# A nanobody against a Streptomyces PRC-barrel domain containing protein

Target sequence: MADDLWSYSPTCGHRSGMDLAGWSVMATDGFVGRVDEHSEEAGDAHLVLDAGAWIFGRLLIPASAVVRCEPEERTIRLGLSRGQVEDAPQHLTETDRADRQYREDVAAYFVAAARARRSAAS

Starting nanobody, numbered sequentially rather than by an antibody scheme: QVQLQESGGGLVQAGGSLRLSCAASGNISSINNMGWYRQAPGKEREFVAAIFRTGYTLYADSVKGRFTISRDNAKNTVYLQMNSLKPEDTAVYYCASGSRKYWGQGTQVTVSS

Predicted structure:
């Protein structure tokens, strides 16, 4: 599970080279913001979510949380609710985003969220 | 309906300390995360610190190492301990819910040189 955290699911529709910047991001129960930045670097694939006034800062979302990429609608769908987005560890600056402890907190949060989703889905 | 009330502001000399409190009342089960913002005259309101339902904390770079946010769930109160205060910390301090739907009326902090 943790080995796949920073990789897109093979079934989500992501293709190498997509420019996701500015795409809408949808939680299971509604809109939560837009993609600010993203990376598909091996072992470090992720989105940075700009949720505007919804949260205090920005979110680092591991690529494995993406359930679907919808190019025609320019939309990313997450396997998280809006409440789970609000609860995720946040960062304010690029320096904070690179911080080792922050990255570990993000990983722990999303591993726990993924385990809960697998239990509900099976 | 949630109401937030700040207290603990005042006048303090540079290098001093203050502790702000934000007491929440009403339907508090609808709020998860709490934060502090501040606004100096002629400036935009800026984020200071937040504490999450999970215990995670977040600080603006300008206050890291000097300010500490904490909460007492039994009292539904969030605290901001402000140490090593500088004149630049002078502002009205506002408590807010994580969604920024609910705000307090603010408490003045003035740091003299």
């Amino acid at each position: 599970m943790a080995d796949d955290l920073w990789s897109y699911s093979p079934t989500c529709g992501h293709r190498s080279g997509m420019d996701l910047a500015g795409w809408s991001v949808m939680a299971t129960d509604g809109f939560v913001g837009r993609v600010d930045e993203h990376s598909e670097e091996a072992g470090d694939a992720h989105l940075v979510l700009d949720a505007g006034a919804w949260i205090f800062g920005r979110l680092l979302i591991p690529a494995s949380a993406v359930v679907r990429c919808e190019p025609e609608e320019r939309t990313i769908r997450l396997g998280l609710s809006r409440g789970q987005v609000e609860d995720a560890p946040q960062h304010l600056t690029e320096t904070d985003r690179a911080d080792r402890q922050y990255r570990e907190d993000v990983a722990a949060y999303f591993v726990a969220a993924a385990r809960a989703r697998r239990s509900a889905a099976s | 309906q949630v109401q937030l009330q700040e207290s603990g502001g005042g006048l303090v000399q540079a290098g001093g300390s203050l502790r702000l409190s934000c007491a929440a009342s009403g339907n508090i089960s609808s709020i998860n995360n709490m934060g502090w913002y501040r606004q100096a005259p002629g400036k935009e309101r800026e984020f200071v610190a937040a504490i999450f339902r999970t215990g995670y904390t977040l600080y603006a770079d300008s206050v890291k190492g000097r300010f500490t946010i904490s909460r007492d769930n039994a009292k539904n109160t969030v605290y901001l301990q402000m140490n090593s205060l500088k004149p630049e910390d002078t502002a009205v301090y506002y408590c807010a819910s994580g969604s920024r739907k609910y705000w307090g009326q603010g408490t003045q902090v003035t740091v003299s040189s």

All structures and outcomes here are computational predictions, not measurements.

## 1. Ala50 to Val and Phe52 to Tyr

This mutant is predicted to engage the target less strongly than the starting binder, which remains the incumbent. In the binder's CDR2, Ala50 and Phe52 both rest against the target's Phe56. After substitution neither does, and the pose shifts, with Tyr52 meeting the target's Pro89 and Gln90 backbone. Added bulk may crowd the fit, though neither substitution is tested alone.

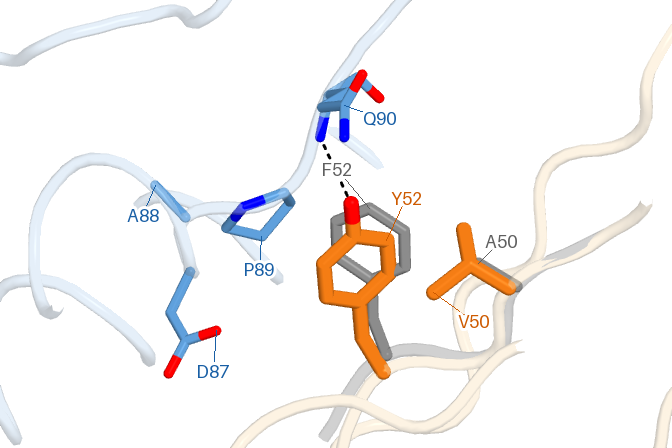
Phe52 to Tyr and Ala50 to Val near target Asp87 to Gln90, with the old binder laid onto the new pose (old side chains gray, new orange, target blue). In every panel, a dashed line is a polar contact in that particular model; the description keeps to bonds found in a majority of the models.

## 2. Ser30 to Gly and Thr57 to Leu

These substitutions bring a predicted affinity gain, and the mutant becomes the incumbent. Neither position 30 in CDR1 nor 57 in CDR2 steadily touches the target, before or after, so contacts do not explain the gain.

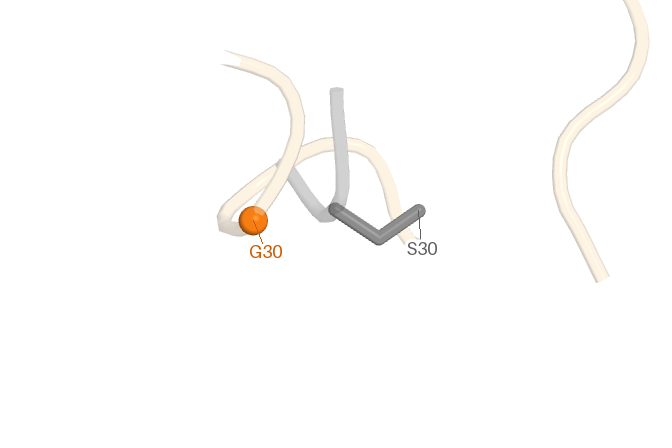
Ser30 to Gly, with no target residue close enough to draw.

## 3. Leu58 to Ile and Ser99 to Phe

The bottom line is far poorer predicted binding, and the incumbent stays. Its Leu58 lies against the target's Gln90 and Leu92, while Ser99 in CDR3 grazes target Ala53, Trp54 and Glu86. The mutant cannot be placed reliably, so whether the altered branching or the bulky ring is responsible remains open.

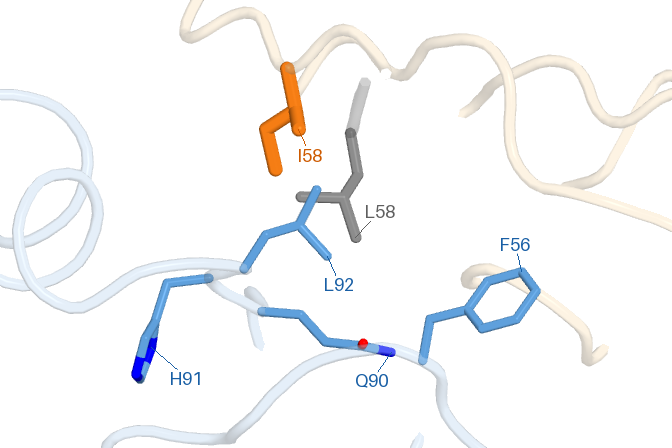
Leu58 to Ile, with target Phe56, Gln90, His91 and Leu92.

## 4. Ile28 to Thr and Lys101 to Gly

This pair strengthens the modelled interaction and is carried forward. Neither position makes steady contact, but the binder's Ser99 gains hydrogen bonds to the target's Trp54 backbone and Glu86. Meanwhile binder Arg100 loosens its hold on target Gly52 and Ala53, and binder Phe52 leaves target Asp87. A flexible glycine may let CDR3 resettle, although Thr28 could also contribute.

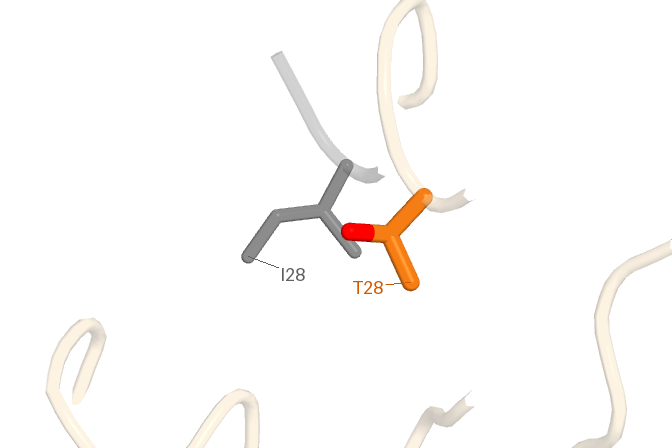
Ile28 to Thr, with no target residue within drawing range.

## 5. Gly30 to Ser

Predicted binding is essentially unchanged, and the incumbent keeps Gly30. Neither residue holds a contact with the target. This reversal hints that Leu57 mattered more in the second mutant, though the background has since changed.

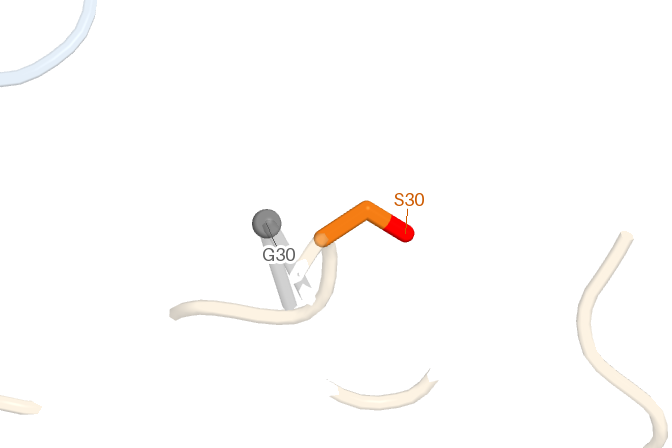
Gly30 to Ser, with no target residue nearby to show.

## 6. Gly35 to Pro and Tyr56 to Phe

This mutant is predicted to engage the target far less strongly than the incumbent. The binder's Tyr56 contacts target Pro89 and Asp105 and hydrogen-bonds to the Gln90 backbone. In a shifted pose, its replacement instead meets target Asp96, Asp99, Gln101 and Tyr102, while Pro35 loses glycine's faint contact with target Phe56. The missing hydroxyl, proline's backbone constraint, or both could be responsible.

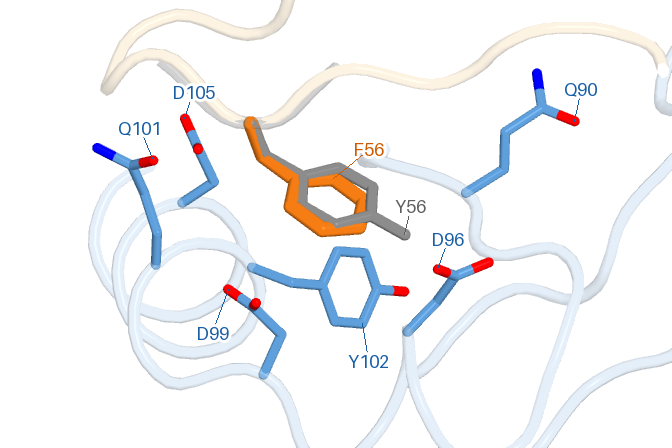
Tyr56 to Phe, with the old binder laid onto the new pose, among target Gln90, Asp96, Asp99, Gln101, Tyr102 and Asp105.

## 7. Gly35 to Ser and Ser99 to Gly

The result is a large loss of predicted affinity, with no dependable pose, and the incumbent stands. Glycine at 99 removes the hydroxyl available to the target's Glu86 and may loosen the backbone pairing with Trp54. Serine at 35 adds bulk near target Phe56. Their effects cannot be separated.

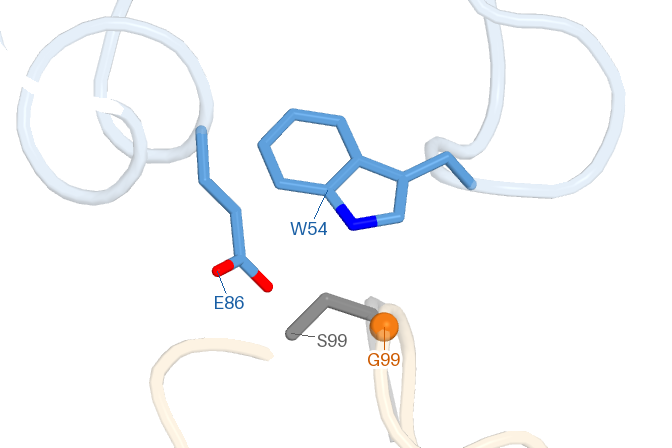
Ser99 to Gly, laid onto the earlier design's pose, beside target Trp54 and Glu86.

## 8. Asn32 to Arg

The bottom line is improved predicted binding, and Arg32 joins the incumbent. Asparagine in this CDR1 position only brushes the target's helical Gly83, Glu86 and Asp87. Arginine lies along Gly83 and Glu86, hydrogen-bonds to the Gly83 backbone and forms a salt bridge with Asp87. The binder's Phe52 also regains Asp87. A long, positive side chain appears well suited to this acidic patch.

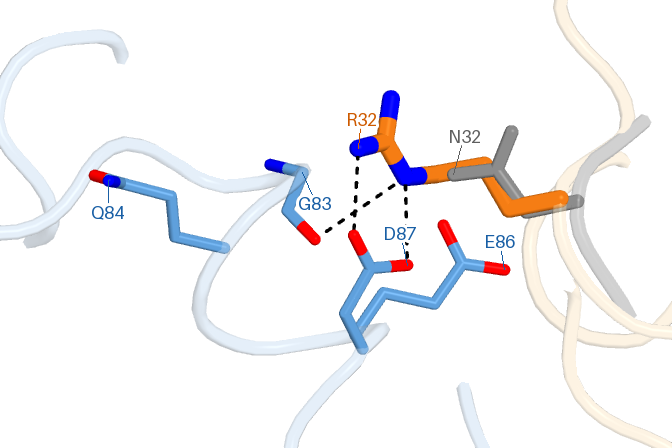
Asn32 to Arg, with target Gly83, Gln84, Glu86 and Asp87.

## 9. Arg32 to Lys

This substitution weakens the modelled interaction, so arginine stays. Lysine keeps the salt bridge and hydrogen bond but no longer packs against target Gly83. The binder's Phe52 and Tyr56 also lose target Asp87 and Asp105, respectively. Arginine's broad, flat guanidinium group probably supplies a fit that charge alone cannot.

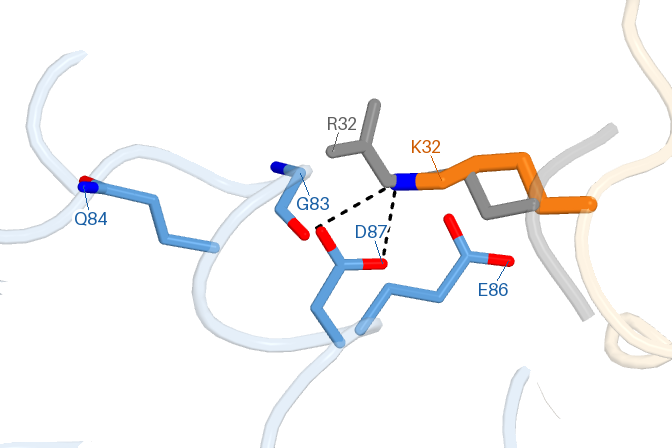
Arg32 to Lys, with target Gly83, Gln84, Glu86 and Asp87.

## 10. Arg32 to Gln and Phe52 to Leu

Predicted binding is badly impaired, and neither substitution is kept. Neutral Gln32 only skims the target's Glu86 and Asp87. Leu52 retains target Gln90 but misses Phe56 and Asp87, which the ring reaches. The binder's hydrogen bonds to the target's Gln90 and Trp54 backbones also disappear, so the disruption spreads beyond the two sites.

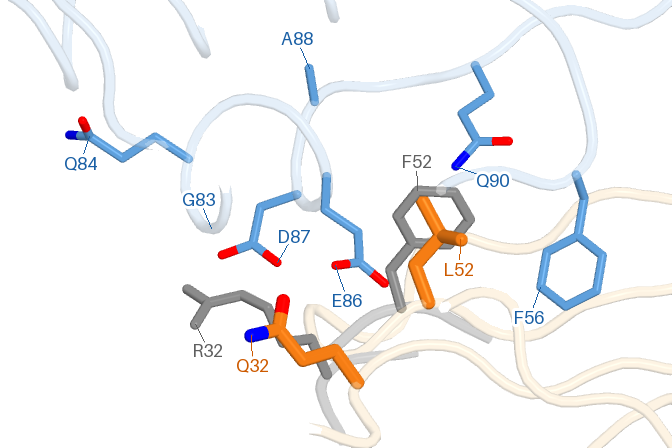
Phe52 to Leu and Arg32 to Gln, with target residues including Phe56, Glu86, Asp87 and Gln90.

## 11. Tyr56 to Gln

This mutant is predicted to engage the target much less strongly than the incumbent. Glutamine preserves the contact with target Pro89 and the hydrogen bond to the Gln90 backbone, but loses Asp105, and binder Phe52 slips from Asp87. The hydrogen bond seems insufficient without tyrosine's broad ring.

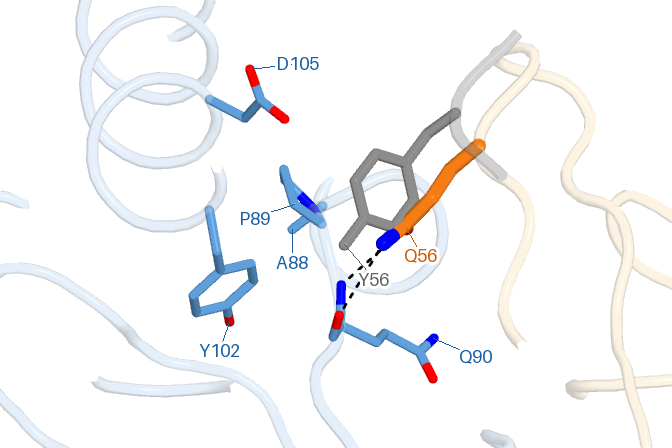
Tyr56 to Gln, with target Ala88, Pro89, Gln90, Tyr102 and Asp105.

## 12. Arg32 to Asn and Ser99 to Thr

The pair brings a steep drop in predicted affinity and is set aside. Thr99 keeps serine's hydrogen bonds and adds packing against the target's Glu86, whereas Asn32 gives up the salt bridge to Asp87 and the bond to Gly83. Losing arginine probably explains part of the drop, but threonine may also carry a cost.

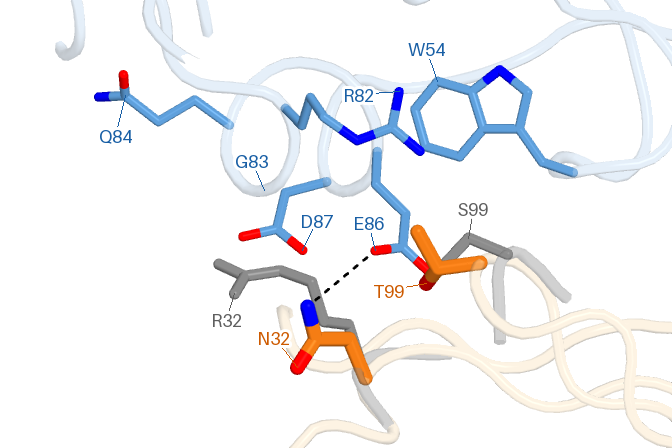
Ser99 to Thr and Arg32 to Asn, with target residues including Trp54, Gly83, Glu86 and Asp87.

## 13. Tyr56 to Arg

The bottom line is much poorer predicted binding, and tyrosine stays. Arginine still touches the target's Pro89 and gains a salt bridge with Asp105, but forfeits the hydrogen bond to Gln90. Binder Phe52 again loses Asp87. Here a charge pair apparently cannot replace an aromatic ring bearing a hydroxyl.

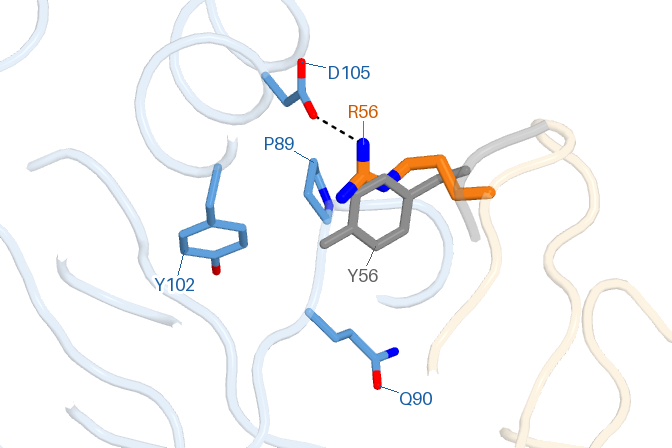
Tyr56 to Arg, with target Pro89, Gln90, Tyr102 and Asp105.

## 14. Gly98 to Ser

This substitution leaves the modelled interaction about as strong as before, and the incumbent keeps Gly98. Glycine in this CDR3 position merely skirts target Ala53, Trp54 and Phe56. Serine rests against Phe56 and Glu86 and hydrogen-bonds to the latter. The cost of shedding water may offset these new contacts.

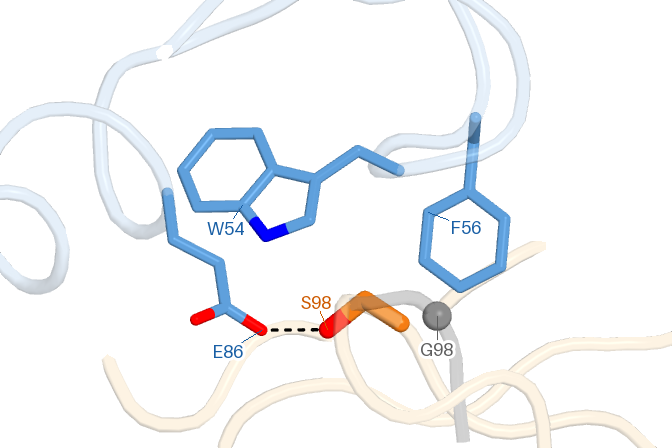
Gly98 to Ser, with target Trp54, Phe56 and Glu86.

## 15. Phe52 to Pro and Thr54 to Arg

Predicted binding is severely impaired, leaving the incumbent in place. Pro52 loses the target's Phe56 and Asp87 and scarcely reaches Gln90. Arg54 retains threonine's contact with target Asp87 and adds Tyr109, without forming a salt bridge. The binder's Tyr56 also lets go of Pro89 and Gln90, suggesting that one or both substitutions disturb CDR2.

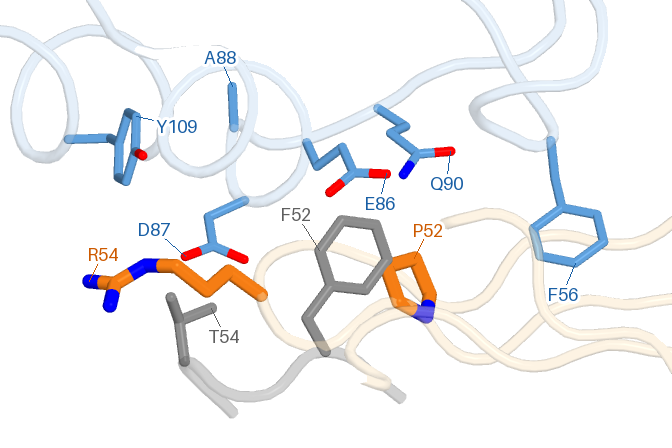
Phe52 to Pro and Thr54 to Arg, with target residues including Phe56, Asp87, Gln90 and Tyr109.

## 16. Asn33 to Met and Tyr56 to Lys

This mutant is predicted to engage the target far less strongly than the incumbent, and its placement is uncertain. The binder's Asn33 normally touches target Phe56 and hydrogen-bonds to the Glu86 backbone, a bond methionine's side chain cannot donate. Lysine removes the ring at 56. Either loss could matter.

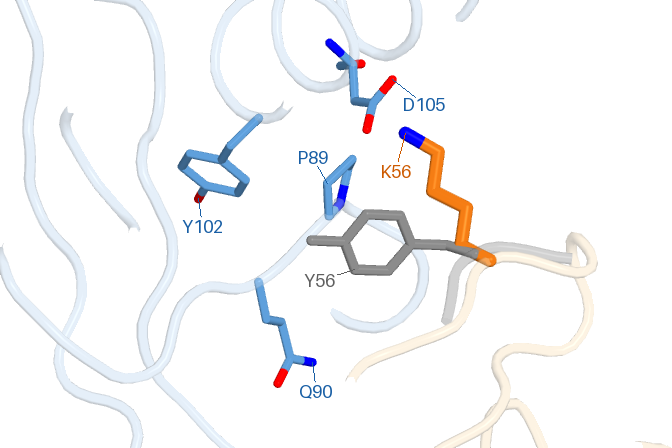
Tyr56 to Lys, laid onto the earlier design's pose, near target Pro89, Gln90, Tyr102 and Asp105.

## 17. Tyr56 to Val

Predicted affinity falls sharply, and the incumbent holds. Valine keeps none of tyrosine's target contacts, probably because it is short and cannot hydrogen-bond through its side chain. The binder's Phe52 loses target Phe56 and Asp87, and Leu58 loses Gln90. A new salt bridge from binder Arg32 to target Glu86 does not compensate.

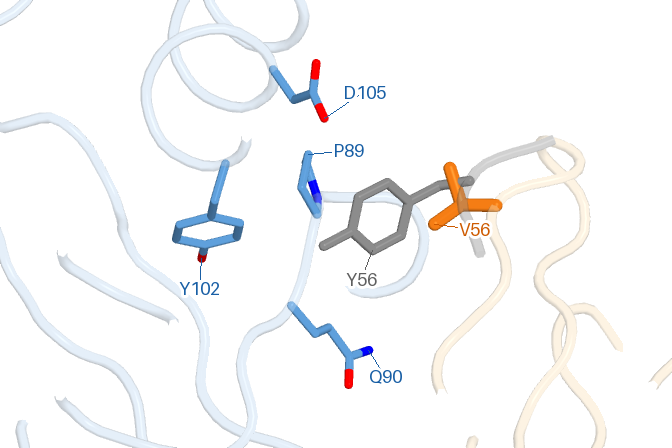
Tyr56 to Val, with target Pro89, Gln90, Tyr102 and Asp105.

## 18. Leu58 to Phe and Ser97 to Asn

The bottom line is far poorer predicted binding, and the mutant is dropped. Phe58 keeps leucine's contacts with target Gln90 and Leu92 and adds Phe56 and His91. Asn97 lightly touches target Glu86, where serine has no steady partner. The contacts do not account for the loss.

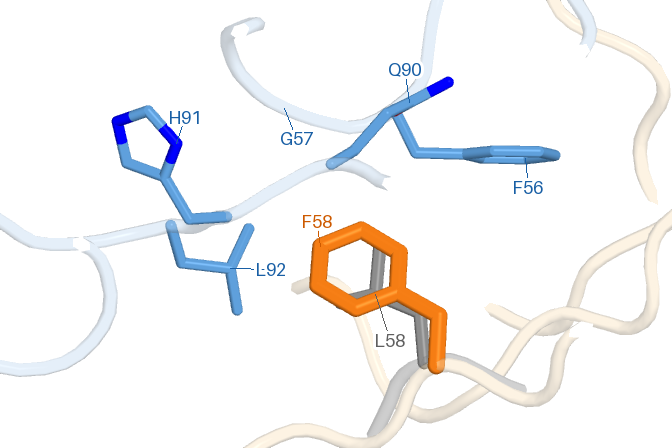
Leu58 to Phe, with target Phe56, Gly57, Gln90, His91 and Leu92.

## What this target wants from a binder

The best design is the eighth mutant, carrying Ile28 to Thr, Ser30 to Gly, Asn32 to Arg, Thr57 to Leu and Lys101 to Gly. It is predicted to bind far better than the starting nanobody, with a confidently modelled interface.

Final sequence: QVQLQESGGGLVQAGGSLRLSCAASGNTSGIRNMGWYRQAPGKEREFVAAIFRTGYLLYADSVKGRFTISRDNAKNTVYLQMNSLKPEDTAVYYCASGSRGYWGQGTQVTVSS

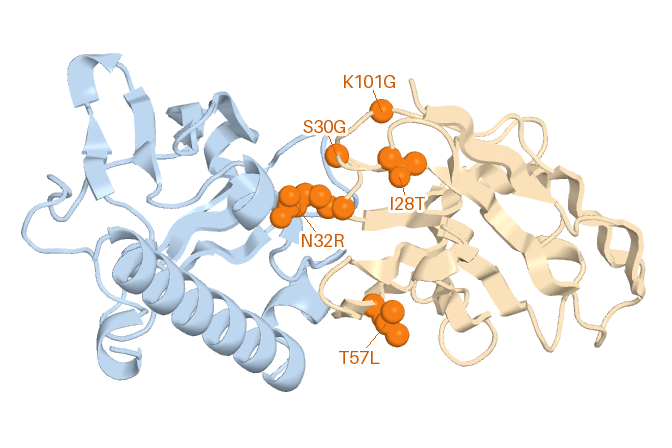
The final complex, with the target pale blue, the binder pale orange and side chains that differ from the start as orange spheres.

The predictions favor a snug, largely hydrophobic cradle for the target's Phe56, built from binder Asn33, Tyr37, Phe47, Ala50 and Phe52, with Leu58 covering target Gln90 and Leu92. At the acidic helix they favor arginine at binder position 32 over lysine or asparagine, joining binder Arg53 in pairing with target Asp87. Binder position 56 does best as tyrosine, which spans target Pro89 and Asp105 while bonding to the Gln90 backbone. In CDR3, the small, polar Ser99 links to target Trp54 and Glu86.

The predictions argue most directly against glutamine, arginine or valine at binder position 56. Replacing binder Phe52, Leu58, Ser99 or Gly35 also looks risky, though each is altered only alongside another substitution. Extra contacts or salt bridges alone do not ensure better predicted binding.